Scientist: The target is a DUF427 domain-containing protein from an unclassified Novosphingobium: MRSSGFLTRPEYRIDLVPLPVVVQARTPSRLIAATRHALRLDEQNHEPVVYFPSASVDLTALVPMPGRTTHCPYKGDARYWALSEAPDVPVAWSYPQVYPEVAGIAGMIAFYAERIAVSL

The starting binder is a nanobody: QVQLQESGGGLVQAGGSLRLSCAASGRTEILGAMGWFRQAPGKEREFVAAIRLFTGKTKYVDSVKGRFTISRDNSKNTVYLEMNSLKPEDTAVYYCGAMELLVKNVGSVESVAYWGQGTQVTVSS

Co-folded model of the target and the binder:
Amino acid sequence: MRSSGFLTRPEYRIDLVPLPVVVQARTPSRLIAATRHALRLDEQNHEPVVYFPSASVDLTALVPMPGRTTHCPYKGDARYWALSEAPDVPVAWSYPQVYPEVAGIAGMIAFYAERIAVSL
Amino acid sequence: QVQLQESGGGLVQAGGSLRLSCAASGRTEILGAMGWFRQAPGKEREFVAAIRLFTGKTKYVDSVKGRFTISRDNSKNTVYLEMNSLKPEDTAVYYCGAMELLVKNVGSVESVAYWGQGTQVTVSS
Repeated sequence: MRSSGFLTRPEYRIDLVPLPVVVQARTPSRLIAATRHALRLDEQNHEPVVYFPSASVDLTALVPMPGRTTHCPYKGDARYWALSEAPDVPVAWSYPQVYPEVAGIAGMIAFYAERIAVSL
Repeated sequence: QVQLQESGGGLVQAGGSLRLSCAASGRTEILGAMGWFRQAPGKEREFVAAIRLFTGKTKYVDSVKGRFTISRDNSKNTVYLEMNSLKPEDTAVYYCGAMELLVKNVGSVESVAYWGQGTQVTVSS
């Protein structure tokens, strides 16, 4: 993995907060994920992001996008998925390997809220 | 799983000021925004002001811009509405509304997941 951004900015705030309620991710036609074990990721100066355990996600609804990768200096390298019916448009991402400061989201899946409705 | 308690309403002369408070309790970690809505007799409930709890970004209905200020104190799970230069047409029951983490439109009654019981604001001429 590339050098952690926390080495140069150890004060950068990312906090992981458990959400002890049922959280769902849906399209109009199907439930993509549901869990009581989602995490809220709070990053300074950003709106929160909800991460789902990978086991809670219906991967039959998704296809991986192996050519799409991005890097976050505080989280690591992201991998992406699209809906199987729209395989060129990313709707979800995950960080398979992460820095220690965000260990709790390793392998978890988050969704773009403009395409996948996430509700509590 | 979230309870809202409003306070600070009352009777005030036109041109006067009031400060409303709304304290959230319960599972507040599921909230992304809070705001104020009002309902005058015979009218539908309308948006007044909202604030995003994580960024502090605000939205106001045009009729209150420059007169009302929404603010937050996250350590107390409380939002405030400072109402200045009050007019008789501001008379209404004011409701606190709380919205889910990922709410898109904070200015919509339909976005509110939890309501308070309301506090009366009456502005006399």

Where do they meet?

Colleague: On target strands and loops that offer a nonpolar patch, including Leu19, Pro20, Val21, Val118 and Leu120, and a polar stretch with Arg40, Asp42 and Glu47. Numbering is sequential along each chain, with no antibody scheme. Every structure and outcome here is a computed prediction, untested by experiment.

Scientist: In the binder's CDR3, Leu102 touches target Val118, and Lys104 grazes Ala113 and Glu114. With phenylalanine in place of Leu102 and arginine in place of Lys104, would binding suffer?

Colleague: Yes, it is predicted to. Phe102 also reaches target Val50, Ser119 and Leu120, and Arg104 hydrogen-bonds to the target's Ala113 backbone. These added contacts don't explain the loss.

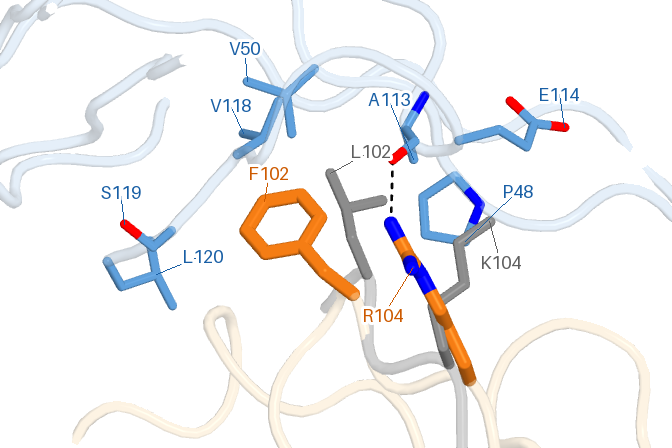
Phenylalanine replaces Leu102 and arginine replaces Lys104 near target Val118 and Ala113, with old side chains gray, new ones orange and target residues blue. Only one of the repeated predictions is pictured each time, with dashes for its possible hydrogen bonds; the text follows the consensus of the predictions, so the two can differ.

Scientist: In CDR2, Thr55 lies against target His46 and Glu47, hydrogen-bonding to the latter. How does a mutant with tyrosine in place of Thr55 compare with the running best?

Colleague: It is predicted to bind far more weakly. Tyr55 touches target Asn45 instead, and the long ring probably cannot put its hydroxyl where threonine's meets Glu47.

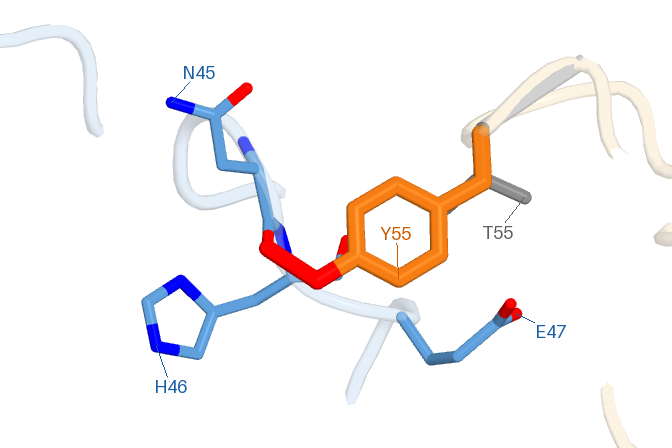
Tyrosine replaces Thr55 near target Asn45, His46 and Glu47.

Scientist: In CDR1, Ile30 touches target Val21 and Leu120, while CDR2's Phe54 covers Arg40, Asp42 and Pro48. Which way does affinity move with glutamine in place of Ile30 and arginine in place of Phe54?

Colleague: Sharply downward, in the prediction, with no reliable pose. Glutamine may suit its nonpolar neighbors poorly, or target Arg40 may repel the arginine.

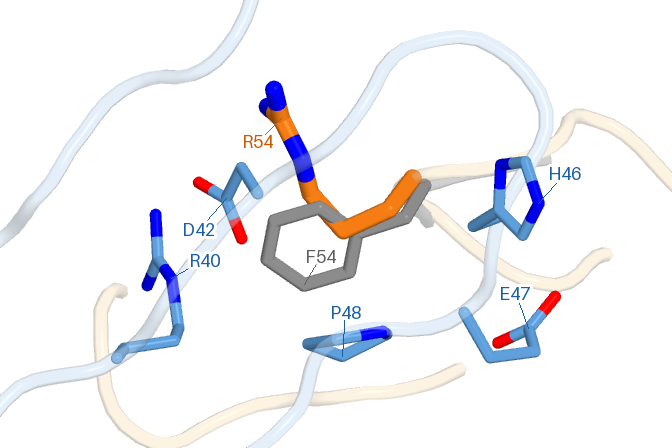
Arginine replaces Phe54 near target Arg40, Asp42 and Pro48.

Scientist: At Phe54 again, and at Leu102 on target Val118, does binding rise with asparagine in place of Phe54 and methionine in place of Leu102?

Colleague: Yes, predicted binding rises, and both edits enter the running best. Asn54 hydrogen-bonds to target Arg40 and Asp42 while keeping Pro48, and Met102 adds Val50. An amide both donates and accepts hydrogen bonds, which plausibly suits those opposite charges, though either edit could be responsible.

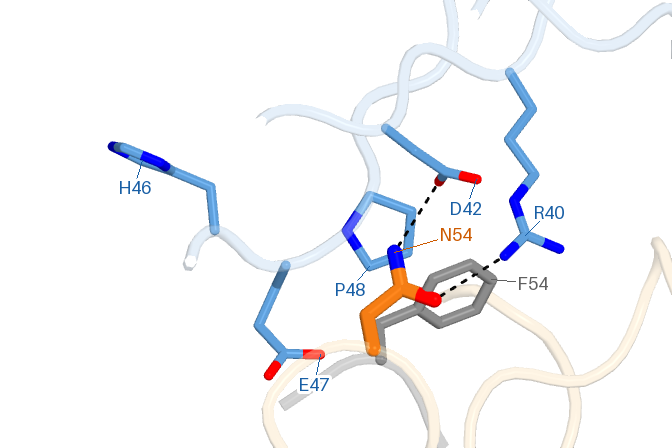
Asparagine replaces Phe54 near target Arg40, Asp42 and Pro48.

Scientist: Ile30 rests on target Val21 and Leu120, and Asn54 bonds to Arg40 and Asp42. How would you rate leucine in place of Ile30 with serine in place of Asn54?

Colleague: Very harmful, by prediction. Leu30 keeps both partners, but Ser54 loses the bond to target Asp42. Binder Glu29 gains target Val17, while binder Arg52 stops packing against Glu47. Serine may be too short to bridge both charges, but it isn't tested alone.

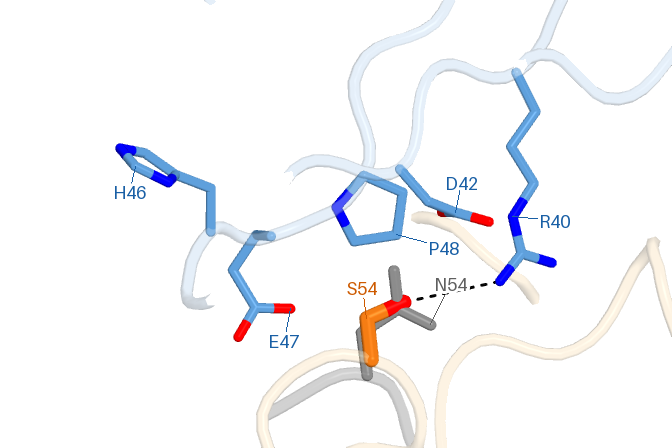
Serine replaces Asn54 near target Arg40, Asp42 and Pro48.

Scientist: Would binding suffer with just tryptophan in place of Ile30, against target Val21 and Leu120?

Colleague: Yes, severely, according to the prediction. No dependable pose emerges, perhaps because the double ring is too bulky there.

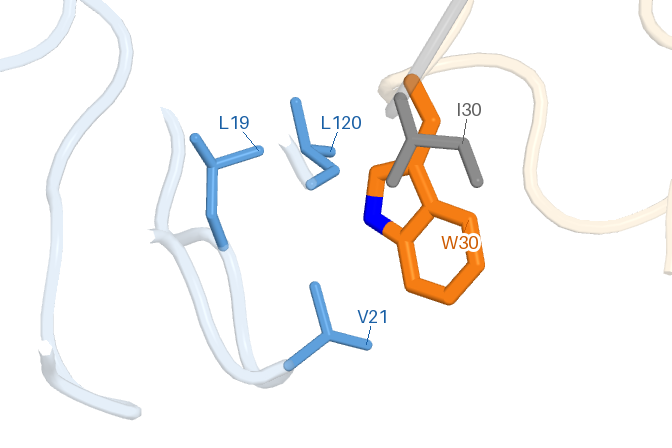
Tryptophan replaces Ile30 near target Leu19, Val21 and Leu120.

Scientist: The binder's Leu31 only brushes target Arg40. How does lysine in place of Leu31 compare?

Colleague: Modelled binding is much weaker, and the pose is uncertain. So slight a contact doesn't explain that; leucine may help shape CDR1.

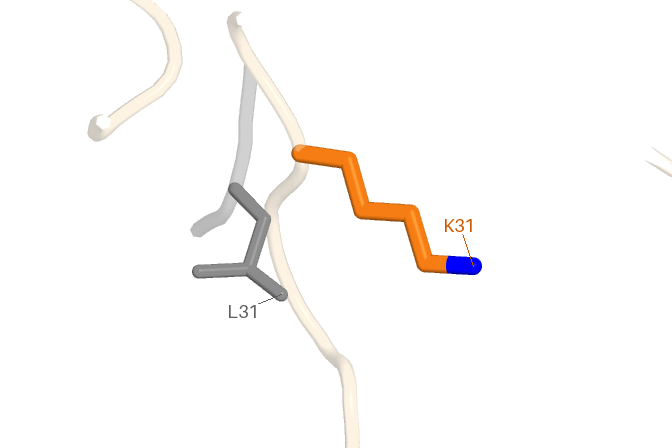
Lysine replaces Leu31, with no target residue close enough to be drawn.

Scientist: Binder Arg27 touches target Val21, and binder Arg52 packs against Glu47 and forms a salt bridge with it. Where does affinity go with proline in place of Arg27 and histidine in place of Arg52?

Colleague: Predicted affinity drops steeply, with no trustworthy pose. Histidine, shorter and mostly neutral, probably forfeits the salt bridge, and proline may distort CDR1.

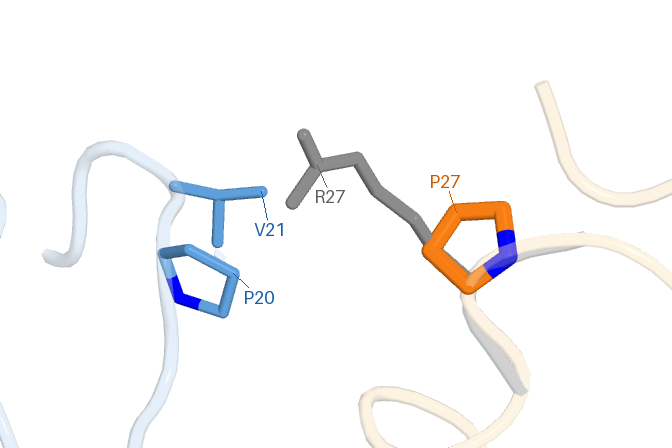
Proline replaces Arg27 near target Pro20 and Val21, with the mutant laid onto the earlier design's pose.

Scientist: Besides Arg27 on target Val21, there is CDR3's Leu101 on target Arg40, Pro48 and Leu120. Does binding rise with tyrosine in place of Arg27 and glutamate in place of Leu101?

Colleague: No, it is computed to fall a long way, and the placement is unreliable. Burying a charge among largely nonpolar neighbors could be costly, though the tyrosine may contribute.

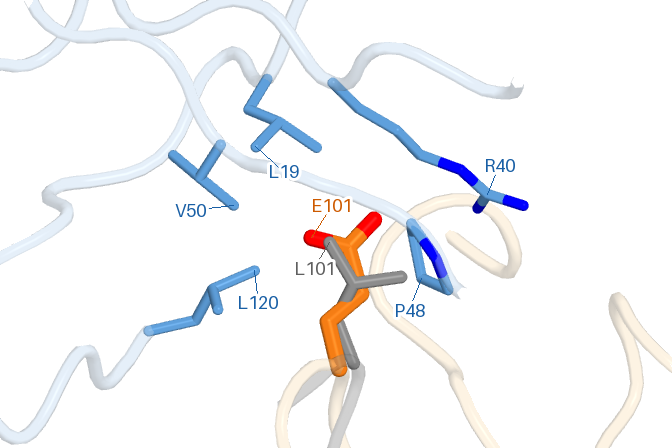
Glutamate replaces Leu101 near target Arg40, Pro48 and Leu120, with the mutant laid onto the earlier design's pose.

Scientist: Binder Glu100 touches target Leu120. How do you rate aspartate in place of Glu100?

Colleague: Beneficial, by prediction, and it joins the running best. Asp100 still touches Leu120. The backbone of binder Leu31 now bonds to target Arg40, Met102 gains Leu120, and Leu101 trades Arg40 for Leu19, while binder Lys104 loses a bond to the Ala113 backbone. The shorter side chain may let the loops settle better.

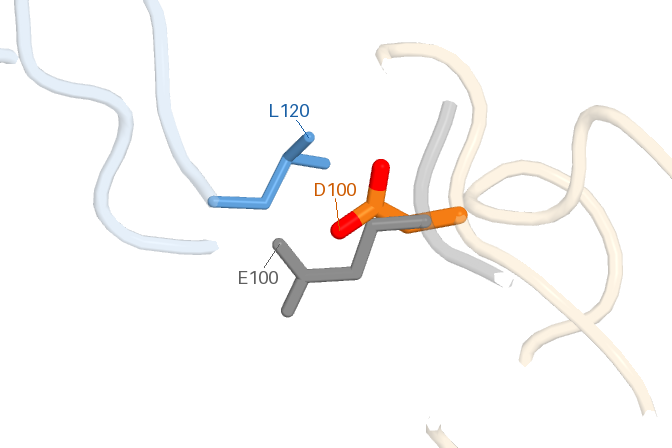
Aspartate replaces Glu100 beside target Leu120.

Scientist: Binder Glu29 bonds through its backbone to target Arg40, and Ile30 touches Val21 and Leu120. With valine in place of Glu29 and leucine in place of Ile30, would binding suffer?

Colleague: No, it is expected to improve, and both edits are kept. Val29 retains the backbone bond and nestles against target Val17, Leu19 and Pro20, which plausibly favor a nonpolar neighbor. Leu30 keeps its partners. Binder Arg27 moves from target Val21 to Pro20, Leu101 regains Arg40, Lys104 regains its bond, and Met102 loses Leu120. Neither edit is isolated, but Leu30 is evidently tolerated, which points to serine in the earlier loss.

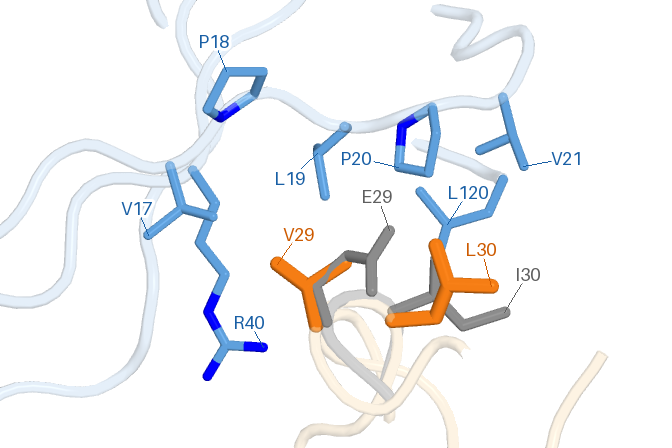
Valine replaces Glu29 and leucine replaces Ile30 near target Val17, Leu19, Pro20, Val21 and Leu120.

Scientist: Val29 now has those nonpolar contacts, and Met102 touches target Val118. How does the mutant with aspartate in place of Val29 and phenylalanine in place of Met102 compare?

Colleague: Its predicted binding is far weaker, and the pose shifts. Asp29 keeps only the backbone bond, while Phe102 spreads over target Val23, Val50, Val118, Ser119 and Leu120. Binder Arg27 loses target Pro20, Leu30 loses Val21, and Leu31 loses its Arg40 bond. The charge may loosen CDR1, or the ring may lever it away.

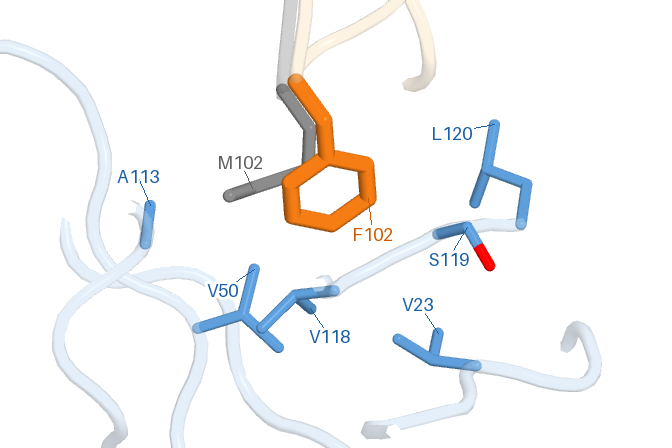
Phenylalanine replaces Met102 near target Val23, Val50, Val118 and Leu120.

Scientist: Val29 lies on target Val17, Leu19 and Pro20, and Leu101 on Leu19, Arg40, Pro48 and Leu120. Which way does affinity move with aspartate in place of Val29 and tyrosine in place of Leu101?

Colleague: Far downward, as modelled, leaving no credible pose. Aspartate probably gives up the nonpolar packing again, and tyrosine may crowd leucine's space.

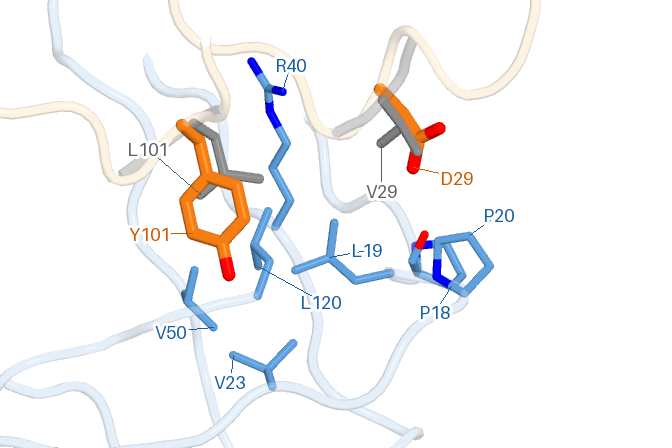
Tyrosine replaces Leu101 and aspartate replaces Val29 near target Leu19, Pro20, Arg40 and Leu120, with the mutant laid onto the earlier design's pose.

Scientist: Leu31's backbone bonds to target Arg40, and Thr55 contacts His46 and Glu47. Does binding rise with tyrosine in place of Leu31 and asparagine in place of Thr55?

Colleague: No, the prediction is a large fall. Tyr31 merely skims Arg40, and Asn55 bonds to Glu47 without threonine's packing. Binder Val29 loses target Leu19, Asp100 loses Leu120, and Lys104 loses its Ala113 bond. Either edit might unsettle the fit.

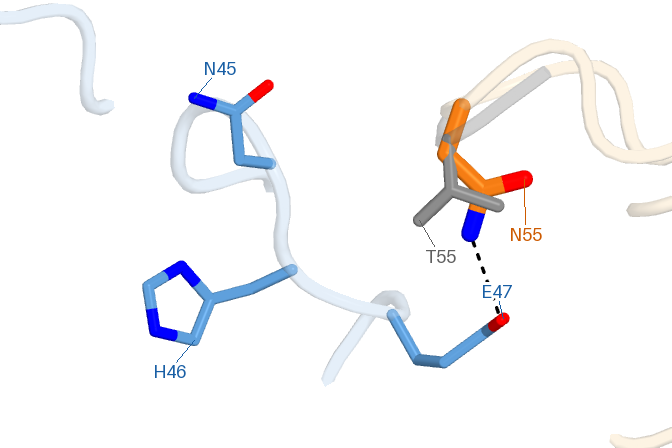
Asparagine replaces Thr55 near target Asn45, His46 and Glu47.

Scientist: Leu30 touches target Val21 and Leu120, and Leu31 bonds to Arg40. How would you rate isoleucine in place of Leu30 with phenylalanine in place of Leu31?

Colleague: Very harmful, the prediction says, with no convincing pose. Isoleucine served in earlier designs, so phenylalanine disturbing CDR1 seems the likelier cause.

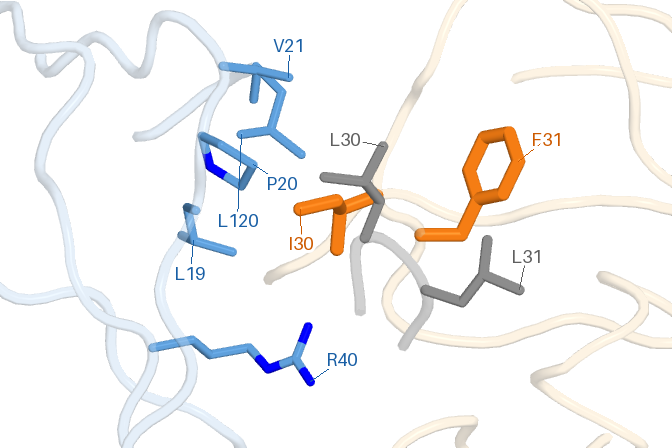
Isoleucine replaces Leu30 and phenylalanine replaces Leu31 near target Val21, Arg40 and Leu120.

Scientist: Leu30 and Leu101 both touch target Leu120, among their other partners. With arginine in place of Leu30 and methionine in place of Leu101, would binding suffer?

Colleague: Yes, a heavy loss is predicted, and the pose is undetermined. Arginine brings bulk and charge to a nonpolar spot, a plausible cause, though methionine isn't cleared.

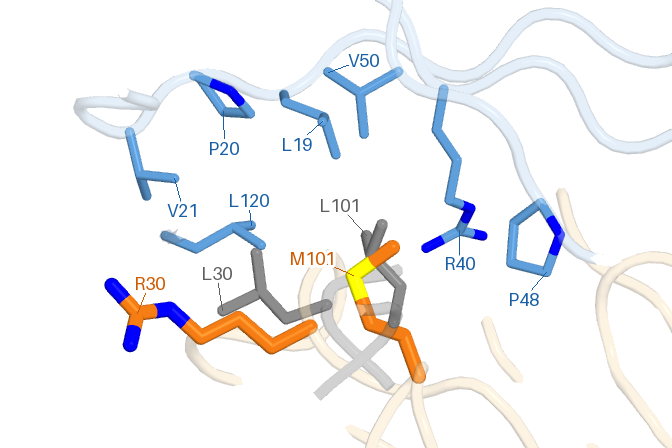
Arginine replaces Leu30 and methionine replaces Leu101 near target Leu19, Val21, Pro48 and Leu120.

Scientist: How does glutamine in place of Leu31, whose backbone bonds to target Arg40, compare with the running best?

Colleague: It is expected to bind much more weakly, without a well-defined pose. Glutamine has the same backbone, so leucine's side chain probably matters for holding the loop in position.

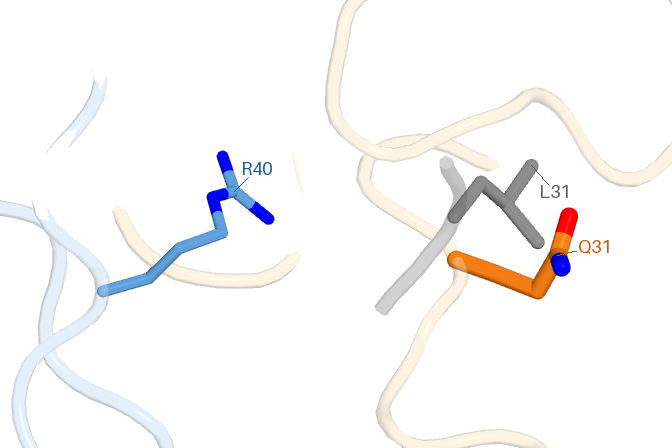
Glutamine replaces Leu31 near target Arg40.

Scientist: Which design is best overall?

Colleague: The one carrying Val29, Leu30, Asn54, Asp100 and Met102. It is predicted to bind far better than the start, with a confidently modelled interface: QVQLQESGGGLVQAGGSLRLSCAASGRTVLLGAMGWFRQAPGKEREFVAAIRLNTGKTKYVDSVKGRFTISRDNSKNTVYLEMNSLKPEDTAVYYCGAMDLMVKNVGSVESVAYWGQGTQVTVSS

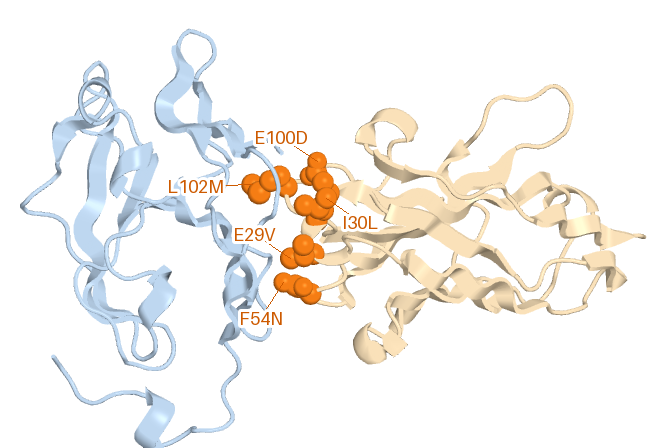
The whole final complex shows the target in pale blue, the binder in pale orange and the side chains that differ from the start as orange spheres.

Scientist: So what does this target want from a binder?

Colleague: The predictions favor moderately sized aliphatic side chains on its nonpolar patch: binder Val29 on target Val17, Leu19 and Pro20, leucine or isoleucine at 30 on Val21 and Leu120, Leu101 among Leu19, Pro48 and Leu120, and Met102 on Val118. At binder position 100, they prefer aspartate to glutamate.

On the polar side, they favor binder Asn54 bridging target Arg40 and Asp42, Arg52 and Thr55 holding Glu47, and the backbones of binder residues 29 and 31 bonding to Arg40. Keep Leu31, since every mutant replacing it fares far worse.

They argue against tryptophan at binder position 30 and tyrosine at 55. On the weaker evidence of paired edits, also avoid aspartate at 29, charges at 30 or 101, and aromatic rings at 101 or 102, even where a ring touches more of the target.